# Fitting a minibinder to a glycosyltransferase, substitution by substitution

An exposed strand edge and a greasy helix face ask for different chemistry. The strand offers backbone hydrogen bonds to a partner that lines up precisely, while the helix offers nonpolar side chains to be shielded from water. This site, on a beta-1,6-N-acetylglucosaminyltransferase from Enterobacterales, presented both, with polar and charged residues around them.

The target, possibly one domain of the enzyme: MKTAVMIQAHKNSKYICLLAKKNPDVNFYIHVDKKSQPTFDEISIQNISNITLLKERVNVYWGGYSQVIASLKLLSSALKNPNNQYFHLISGECFPIKSFNEIEQEWNASPESNYIESYFNKKN

The starting minibinder, 78 residues long: MSARSISRIEYRARRSAGGPRPLSRRALRRGARAVARDPELRLSARAARAFLRALSSIFAPSSDDDAWILSIRVFPDD

Folding the sequences together gives this model.
Amino acid sequence: MKTAVMIQAHKNSKYICLLAKKNPDVNFYIHVDKKSQPTFDEISIQNISNITLLKERVNVYWGGYSQVIASLKLLSSALKNPNNQYFHLISGECFPIKSFNEIEQEWNASPESNYIESYFNKKN
Amino acid sequence: MSARSISRIEYRARRSAGGPRPLSRRALRRGARAVARDPELRLSARAARAFLRALSSIFAPSSDDDAWILSIRVFPDD
């Protein structure tokens, strides 16, 4: 498995768990905003094998240093698995509209671009 | 198992026309120091700069419900 999905979340525990169960070949890394303990607990009790739930958490304030720190904690956790080569950092509101394999194949076809393509829709 | 060393990062970030404000310059400077001091990341100077550029492409959402995406592909040391 070469794909890590890193989720910065504060709610939507049921959706996150379903996403992980639907993608058993993907390694999931979840940072739950420290302000959102119920969401953390709801994921933790499911004991899903391809979820790594980060125990070191921060209060996240968008646009600030806490967002950077949460992202670094997620990346650090995901990099501990040497098989991970693709890392998708998403909010808990993202819904994938393509398989991760398709997303990565499109990336390989355009290696020189940092251009943004939407690979996920907003949940609403 | 030894920490993974990363020599290069490619990234893809969602482009947002007229989106919310970016990460602050202060947050990015503090982030650069955190990256340099974190033994678990083991990023080269080039990879660290690329990661911080990628993070600067994340727009702060207008609400907690907004979606945002950053995709990263890493290349280990030879």

In the starting model, the binder's second strand ran beside target residues Gln85 to Ser91. Its two helices met the target helix bearing Tyr65, Leu72 and Leu75, and its first strand lay near the target's Trp107 and the loop beyond it.

All structures, and all verdicts on whether binding rose, fell or held steady, came from computation rather than experiment. A script chose the substitutions and made each variant from the best design so far, called the parent.

## E10N and P61K

Glu10, in the binder's first strand, lay against the target's Trp107 and hydrogen-bonded to it, while binder loop residue Pro61 touched the target's Trp62. Replacing them with asparagine and lysine was predicted to be damaging.

The variant could not be placed reliably on the target, and the starting design remained the parent. Either tryptophan contact may have been disturbed, but the substitutions were not tested separately.

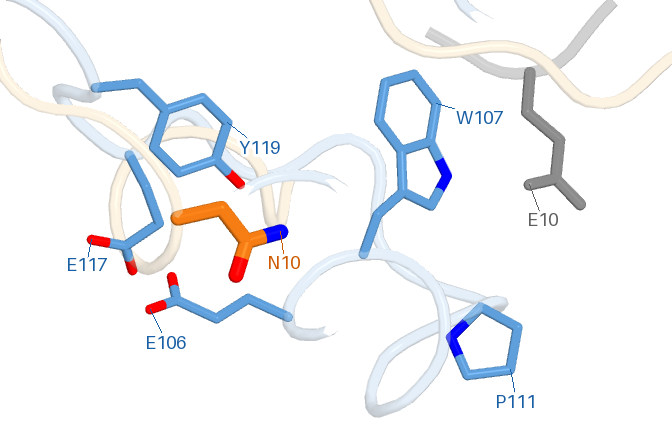
E10N, laid onto the parent's pose near target residues Trp107 and Pro111, with the old side chain in gray, the new one in orange and the target's residues in blue. Dashes in these pictures mark polar contacts in a single prediction; the discussion ignores those that don't recur across predictions.

## S7V

Ser7, also in the binder's first strand, had no consistent contact with the target. Valine here was predicted to be advantageous, and the variant became the parent.

Val7 made no consistent contact either, and the binder's Pro61, Asp64 and Ala67 each lost an interaction, so the contacts did not explain the gain. Valine favors extended backbones and may have steadied the strand.

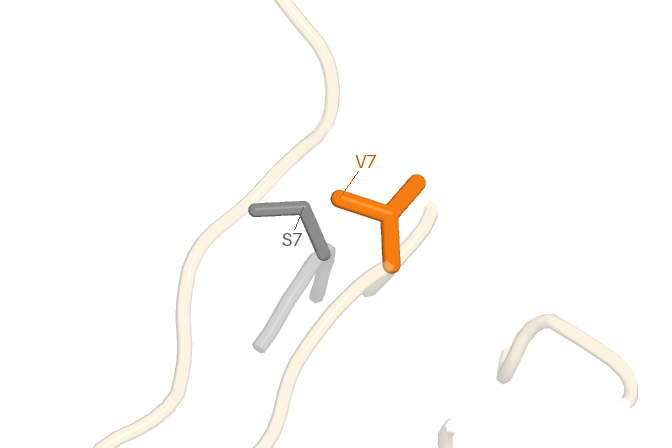
S7V, with no target residue close enough to be drawn.

## A34I and W68L

Ala34, in the binder's first helix, only grazed the target's Tyr65, Ile69 and Leu72. Trp68, in the binder's second strand, nestled against target residues Gln8, Leu89, Ile90 and Ser91, with its backbone hydrogen-bonded to Ser91. Together, isoleucine at 34 and leucine at 68 were predicted to be severely damaging.

No dependable binding arrangement emerged. Leucine probably could not cover the surface that the broad indole ring had, although crowding by isoleucine may also have contributed.

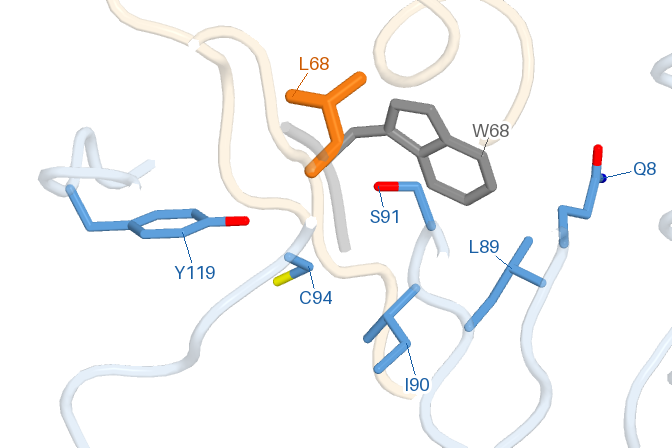
W68L among target residues Gln8, Leu89, Ile90 and Ser91.

## D38N and F51N

Two binder residues became asparagine: Asp38, a loop residue hydrogen-bonded to the target's Ser76, and Phe51, which reached from the second helix to the target's Leu72 and Leu75. The prediction was strongly damaging.

The binder's position became uncertain. A small polar amide is a poor partner for leucines, which made F51N the likelier cause, but D38N could not be cleared.

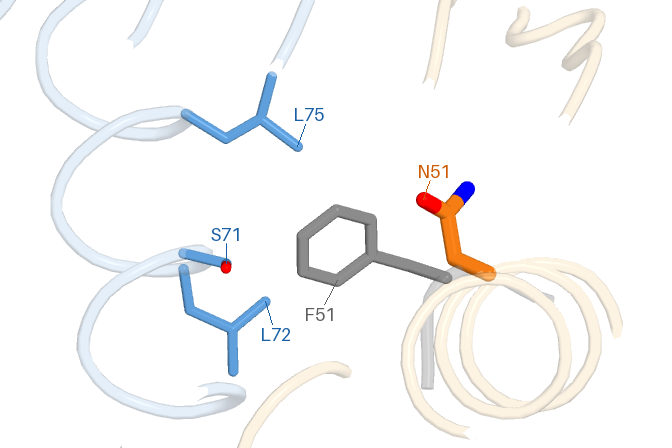
F51N beside target residues Ser71, Leu72 and Leu75.

## S71A and R73N

On the binder's second strand, Ser71 hydrogen-bonded to the target's His88 and touched its Trp107, while Arg73 lay along the target's Tyr86 and Trp107. Changing them to alanine and asparagine was computed to be highly damaging.

The model did not settle on a convincing complex. Alanine lacks serine's hydroxyl, and asparagine lacks arginine's reach across aromatic rings, so either change could have loosened the strand.

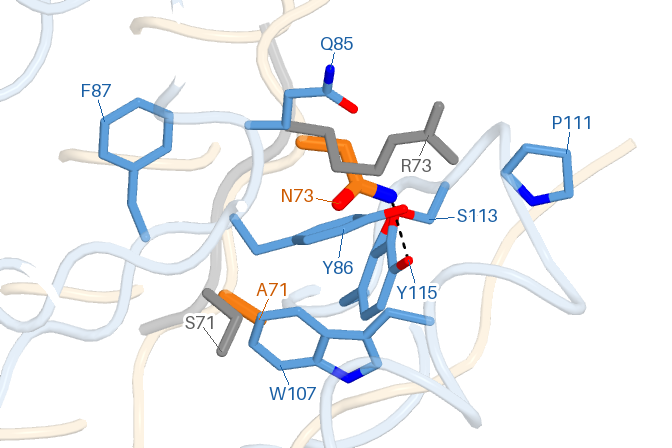
S71A and R73N near target residues Tyr86, Phe87 and Trp107.

## R8E

This substitution reversed the charge of Arg8, a residue in the binder's first strand with no lasting target contact. It was predicted to be tolerated, with essentially no change, and the parent was kept.

Glu8 likewise found no partner, though the binder's Pro61 regained its contact with the target's Trp62. The sign of the charge here seemed to matter little.

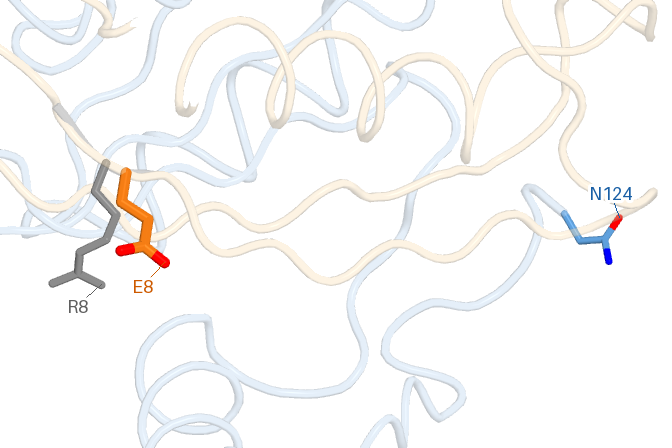
R8E with target residue Asn124.

## A54F

Ala54 sat in the binder's second helix without steadily touching the target. Phenylalanine in its place was predicted to be severely damaging.

There was no reliable complex to inspect. The neighboring binder residues Phe51 and Leu55 both faced the target helix, and a bulky ring may have upset the packing that positioned them.

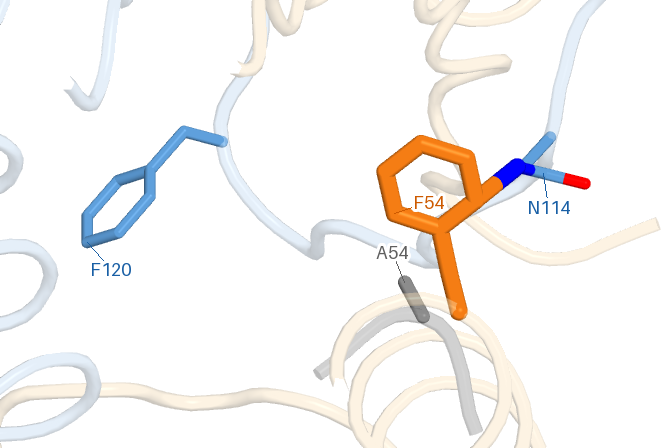
A54F with target residues Asn114 and Phe120.

## A54V and L70V

Valine replaced both the binder's Ala54, which had no regular target partner, and its Leu70, which met the target's Leu89 through both side chain and backbone. The pair came out as damaging in the prediction.

Val70 kept the backbone hydrogen bonding but lost the side-chain contact, and Val54 remained unengaged. Elsewhere, the binder gained contacts with the target's Val68 and Phe87, while its Leu41 left the target's Leu75. Valine may have been too short at 70, poorly suited to the helix at 54, or both.

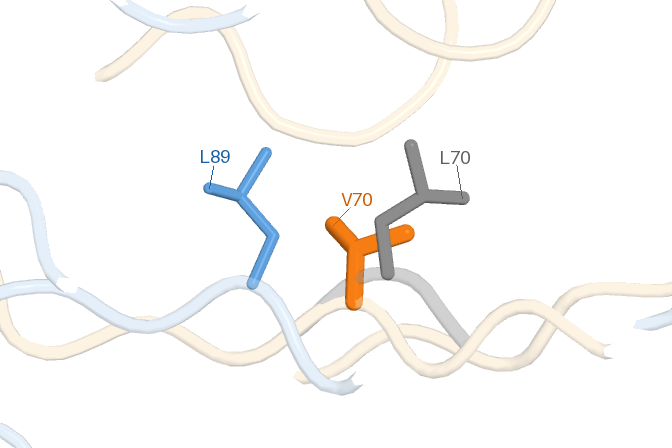
L70V opposite target residue Leu89.

## L70R

The binder's Leu70, paired with the target's Leu89, was next changed alone, to arginine. This was predicted to be very damaging.

The variant had no well-defined placement. A charged group was probably unwelcome against leucine. Read alongside the valine variant, the result suggested that position 70 needed both nonpolar character and sufficient reach.

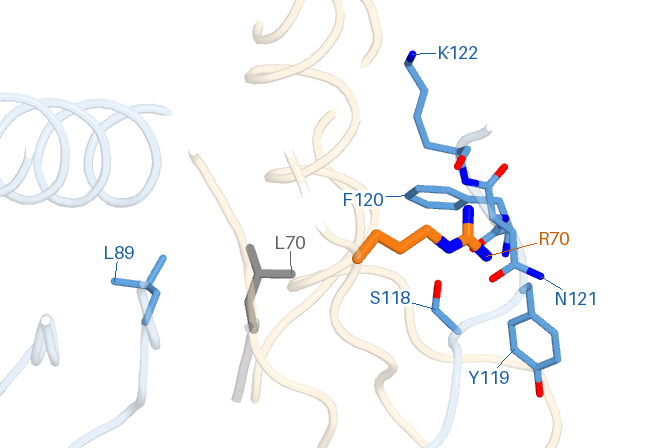
L70R, laid onto the parent's pose near target residues Leu89, Tyr119 and Phe120.

## A54P

Proline was then tried at the binder's Ala54, still without a steady target contact in the parent. The computed effect was damaging.

Pro54 did not engage the target, but its helix's contacts shifted. Binder Phe51 took over the target's Ser71 from binder Leu55, and binder Leu52 reached the target's Val68 and Leu72. Proline disrupts helical hydrogen bonding, and all the substitutions at 54 were consistent with a need for a small, helix-friendly residue.

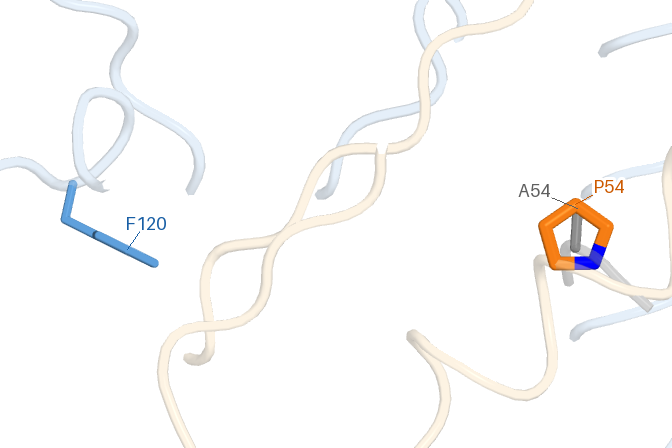
A54P with target residue Phe120.

## R14Q and E40D

Arg14, in the binder's first strand, just brushed the target's Ile116, and binder loop residue Glu40 rested against the target's Lys80. Glutamine at 14 with aspartate at 40 was predicted to be advantageous, and both were carried forward.

Gln14 lay along the target's Ile116, Ser118, Tyr119 and Phe120 and hydrogen-bonded to the backbone of Tyr119. Asp40 formed a salt bridge with Lys80. Each shorter side chain may have placed its polar group better, so neither could take sole credit.

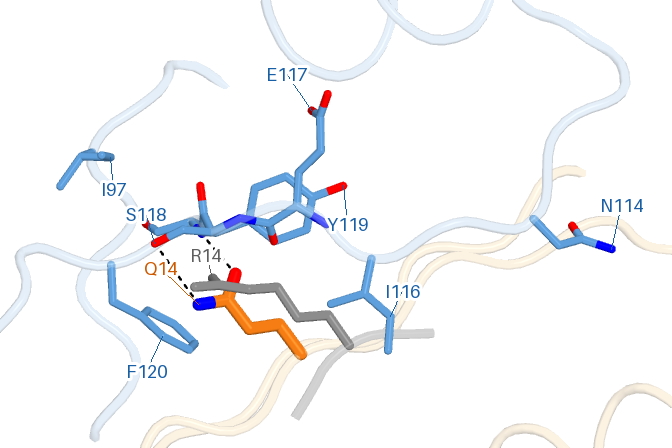
R14Q beside target residues Ile116, Ser118, Tyr119 and Phe120.

## D64W and V74W

Tryptophan replaced the binder's Asp64, a loop residue touching the target's His10 and Trp62, and its Val74, a second-strand residue against the target's Phe87. The combination was predicted to be strongly damaging.

Yet both made new contacts. Trp64 spread over target residues Val60, Tyr61, Trp62 and Gln67, while Trp74 met the target's Leu79 and Phe87 and paired with the backbone of its Gln85. The contacts alone did not explain the loss; perhaps accommodating the large rings strained the binder.

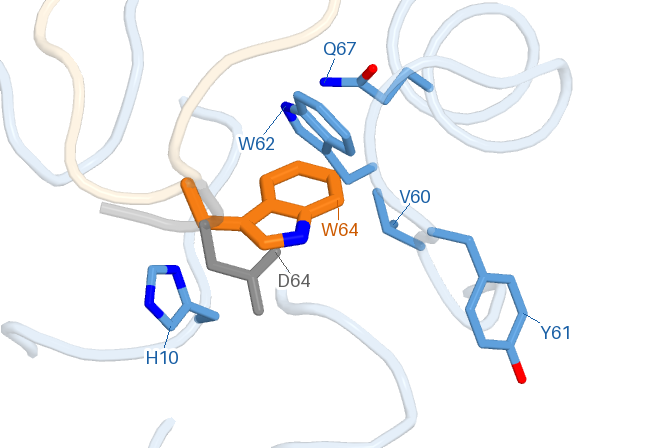
D64W near target residues His10, Val60, Tyr61, Trp62 and Gln67.

## A27T and V74I

Ala27, in the binder's first helix, touched the target's Tyr65, and binder Val74 touched the target's Phe87. Enlarging them to threonine and isoleucine was computed to be advantageous, giving a new parent.

Both kept their partners, and the binder's Arg12 gained contacts with the target's Ser113, Asn114 and Ile116. A little extra bulk may have improved the fit where tryptophan at 74 had perhaps been excessive, though the gain belonged to the pair.

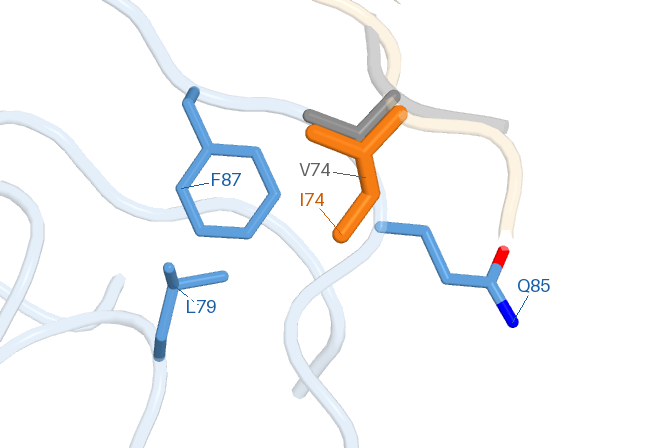
V74I beside target residues Leu79, Gln85 and Phe87.

## I69L and R73A

In the binder's second strand, Ile69 contacted the target's Ile90 and Tyr119, and Arg73 covered the target's Tyr86 and Trp107. Substituting leucine and alanine was predicted to be severely damaging.

Leu69 kept Ile90 but traded Tyr119 for the target's Cys94 and Phe120. Ala73 still touched both aromatic residues, while binder Arg12 lost its newly gained contacts. Both variants that shortened Arg73 fared very poorly, hinting that its length mattered, but neither isolated it.

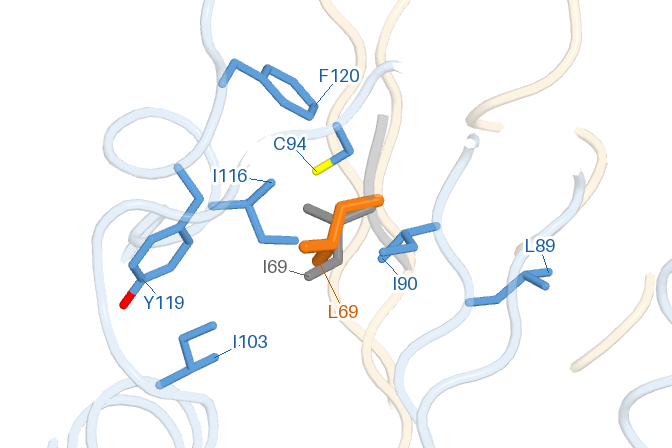
I69L among target residues Ile90, Cys94, Tyr119 and Phe120.

## R30S and D38Q

Arg30, in the binder's first helix, leaned on the target's Tyr65, and binder Asp38 hydrogen-bonded to the target's Ser76. With serine at 30 and glutamine at 38, the predicted effect was highly damaging.

Ser30 still touched Tyr65, but Gln38 lost its hold on the target, and binder Arg12 shed some contacts. New contacts from the binder's helices evidently did not compensate. Both amide replacements of Asp38 accompanied large losses, so its carboxylate may have mattered, although each came with another substitution.

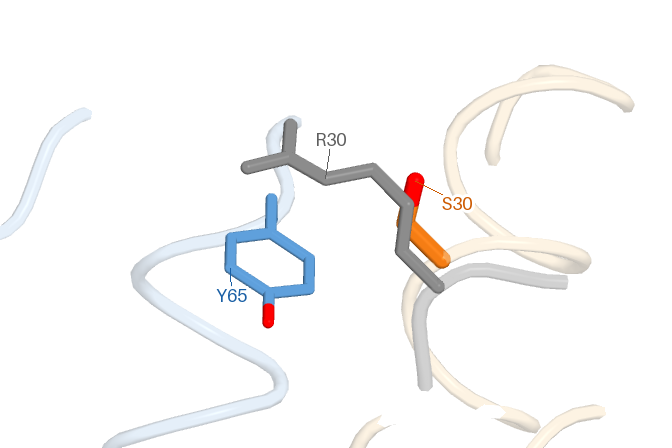
R30S beside target residue Tyr65.

## R12Q and S16L

Arg12, in the binder's first strand, touched target residues Trp107, Ser113, Asn114 and Ile116 and hydrogen-bonded to the target backbone at Ser110, Pro111 and Ser113. Binder loop residue Ser16 had no stable contact. Glutamine at 12 with leucine at 16 was predicted to be tolerated, about level with the parent, which was retained.

Gln12 touched only the target's Tyr115, while Leu16 reached the target's Phe120. That nonpolar contact may have offset the loss, or arginine's network may have been worth less than it appeared.

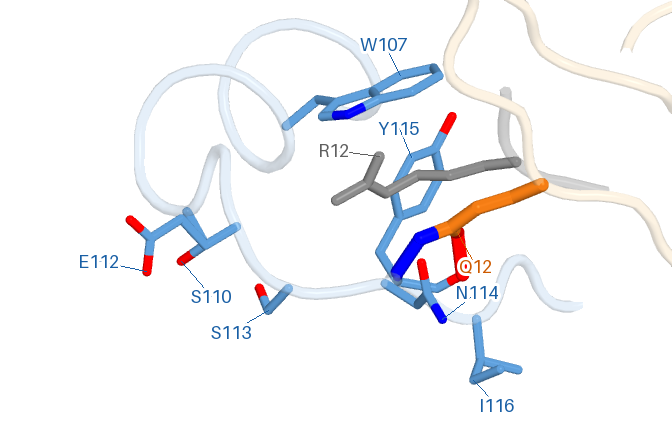
R12Q near target residues Trp107, Ser113, Asn114, Tyr115 and Ile116.

## R12T and F59D

The binder's Arg12, with that same network, became threonine, and its loop residue Phe59, which lay against the target's Gln67, became aspartate. The prediction rated the pair as severely damaging.

Thr12 touched the target's Asn114, Tyr115 and Ile116 without arginine's hydrogen bonds. Asp59 made no steady contact, and binder Asp65 came close to the like-charged target Glu93. Since the previous variant had tolerated losing arginine, F59D was a plausible cause, but threonine could also have contributed.

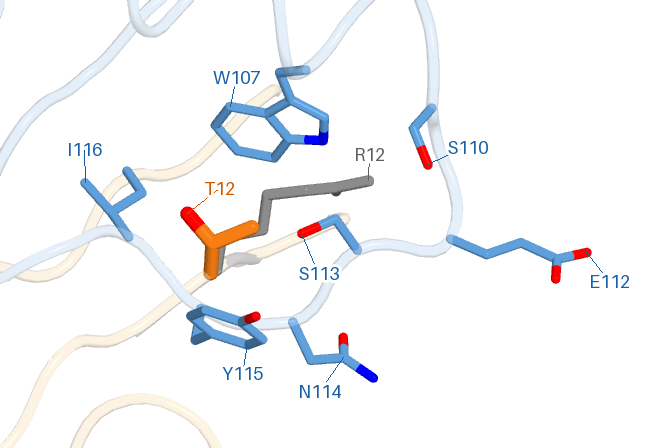
R12T near target residues Trp107, Asn114, Tyr115 and Ile116.

## S7V, R14Q, A27T, E40D and V74I together

The best design carried these five substitutions. It was predicted to bind far better than the starting design, and its interface was modelled with confidence.

Its sequence: MSARSIVRIEYRAQRSAGGPRPLSRRTLRRGARAVARDPDLRLSARAARAFLRALSSIFAPSSDDDAWILSIRIFPDD

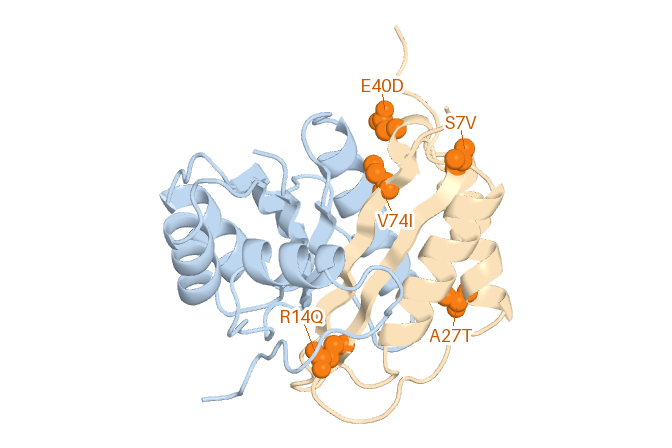
The final complex, with the target in pale blue, the binder in pale orange and the side chains of S7V, R14Q, A27T, E40D and V74I as orange spheres.

## What this target wants from a binder

The predictions favored a binder strand paired with the target's, the backbones of binder Trp68, Leu70 and Ile72 bonding to target Ser91, Leu89 and Phe87. Along that strand, the preferred designs had a broad aromatic at 68, isoleucine at 69, a full-length nonpolar side chain at 70, a hydroxyl at 71, a long arginine at 73 and a moderately sized hydrophobic residue at 74.

Against the target helix, they favored nonpolar binder residues at 35, 41, 51 and 55, covering the target's Val68, Leu72 and Leu75. Polar binder residues lined the edges: Thr27 by the target's Tyr65, Asp38 by its Ser76, Asp40 by its Lys80 and Gln14 by its Tyr119 backbone. Away from direct contact, the binder did best with strand-friendly valine at 7 and helix-friendly alanine at 54.

The predictions argued most directly against arginine at binder position 70 and phenylalanine or proline at 54. Less certainly, because the evidence came from paired substitutions, they argued against shrinking the binder's interface aromatics, neutralizing its Asp38, shortening its Arg73 or adding tryptophans at 64 and 74.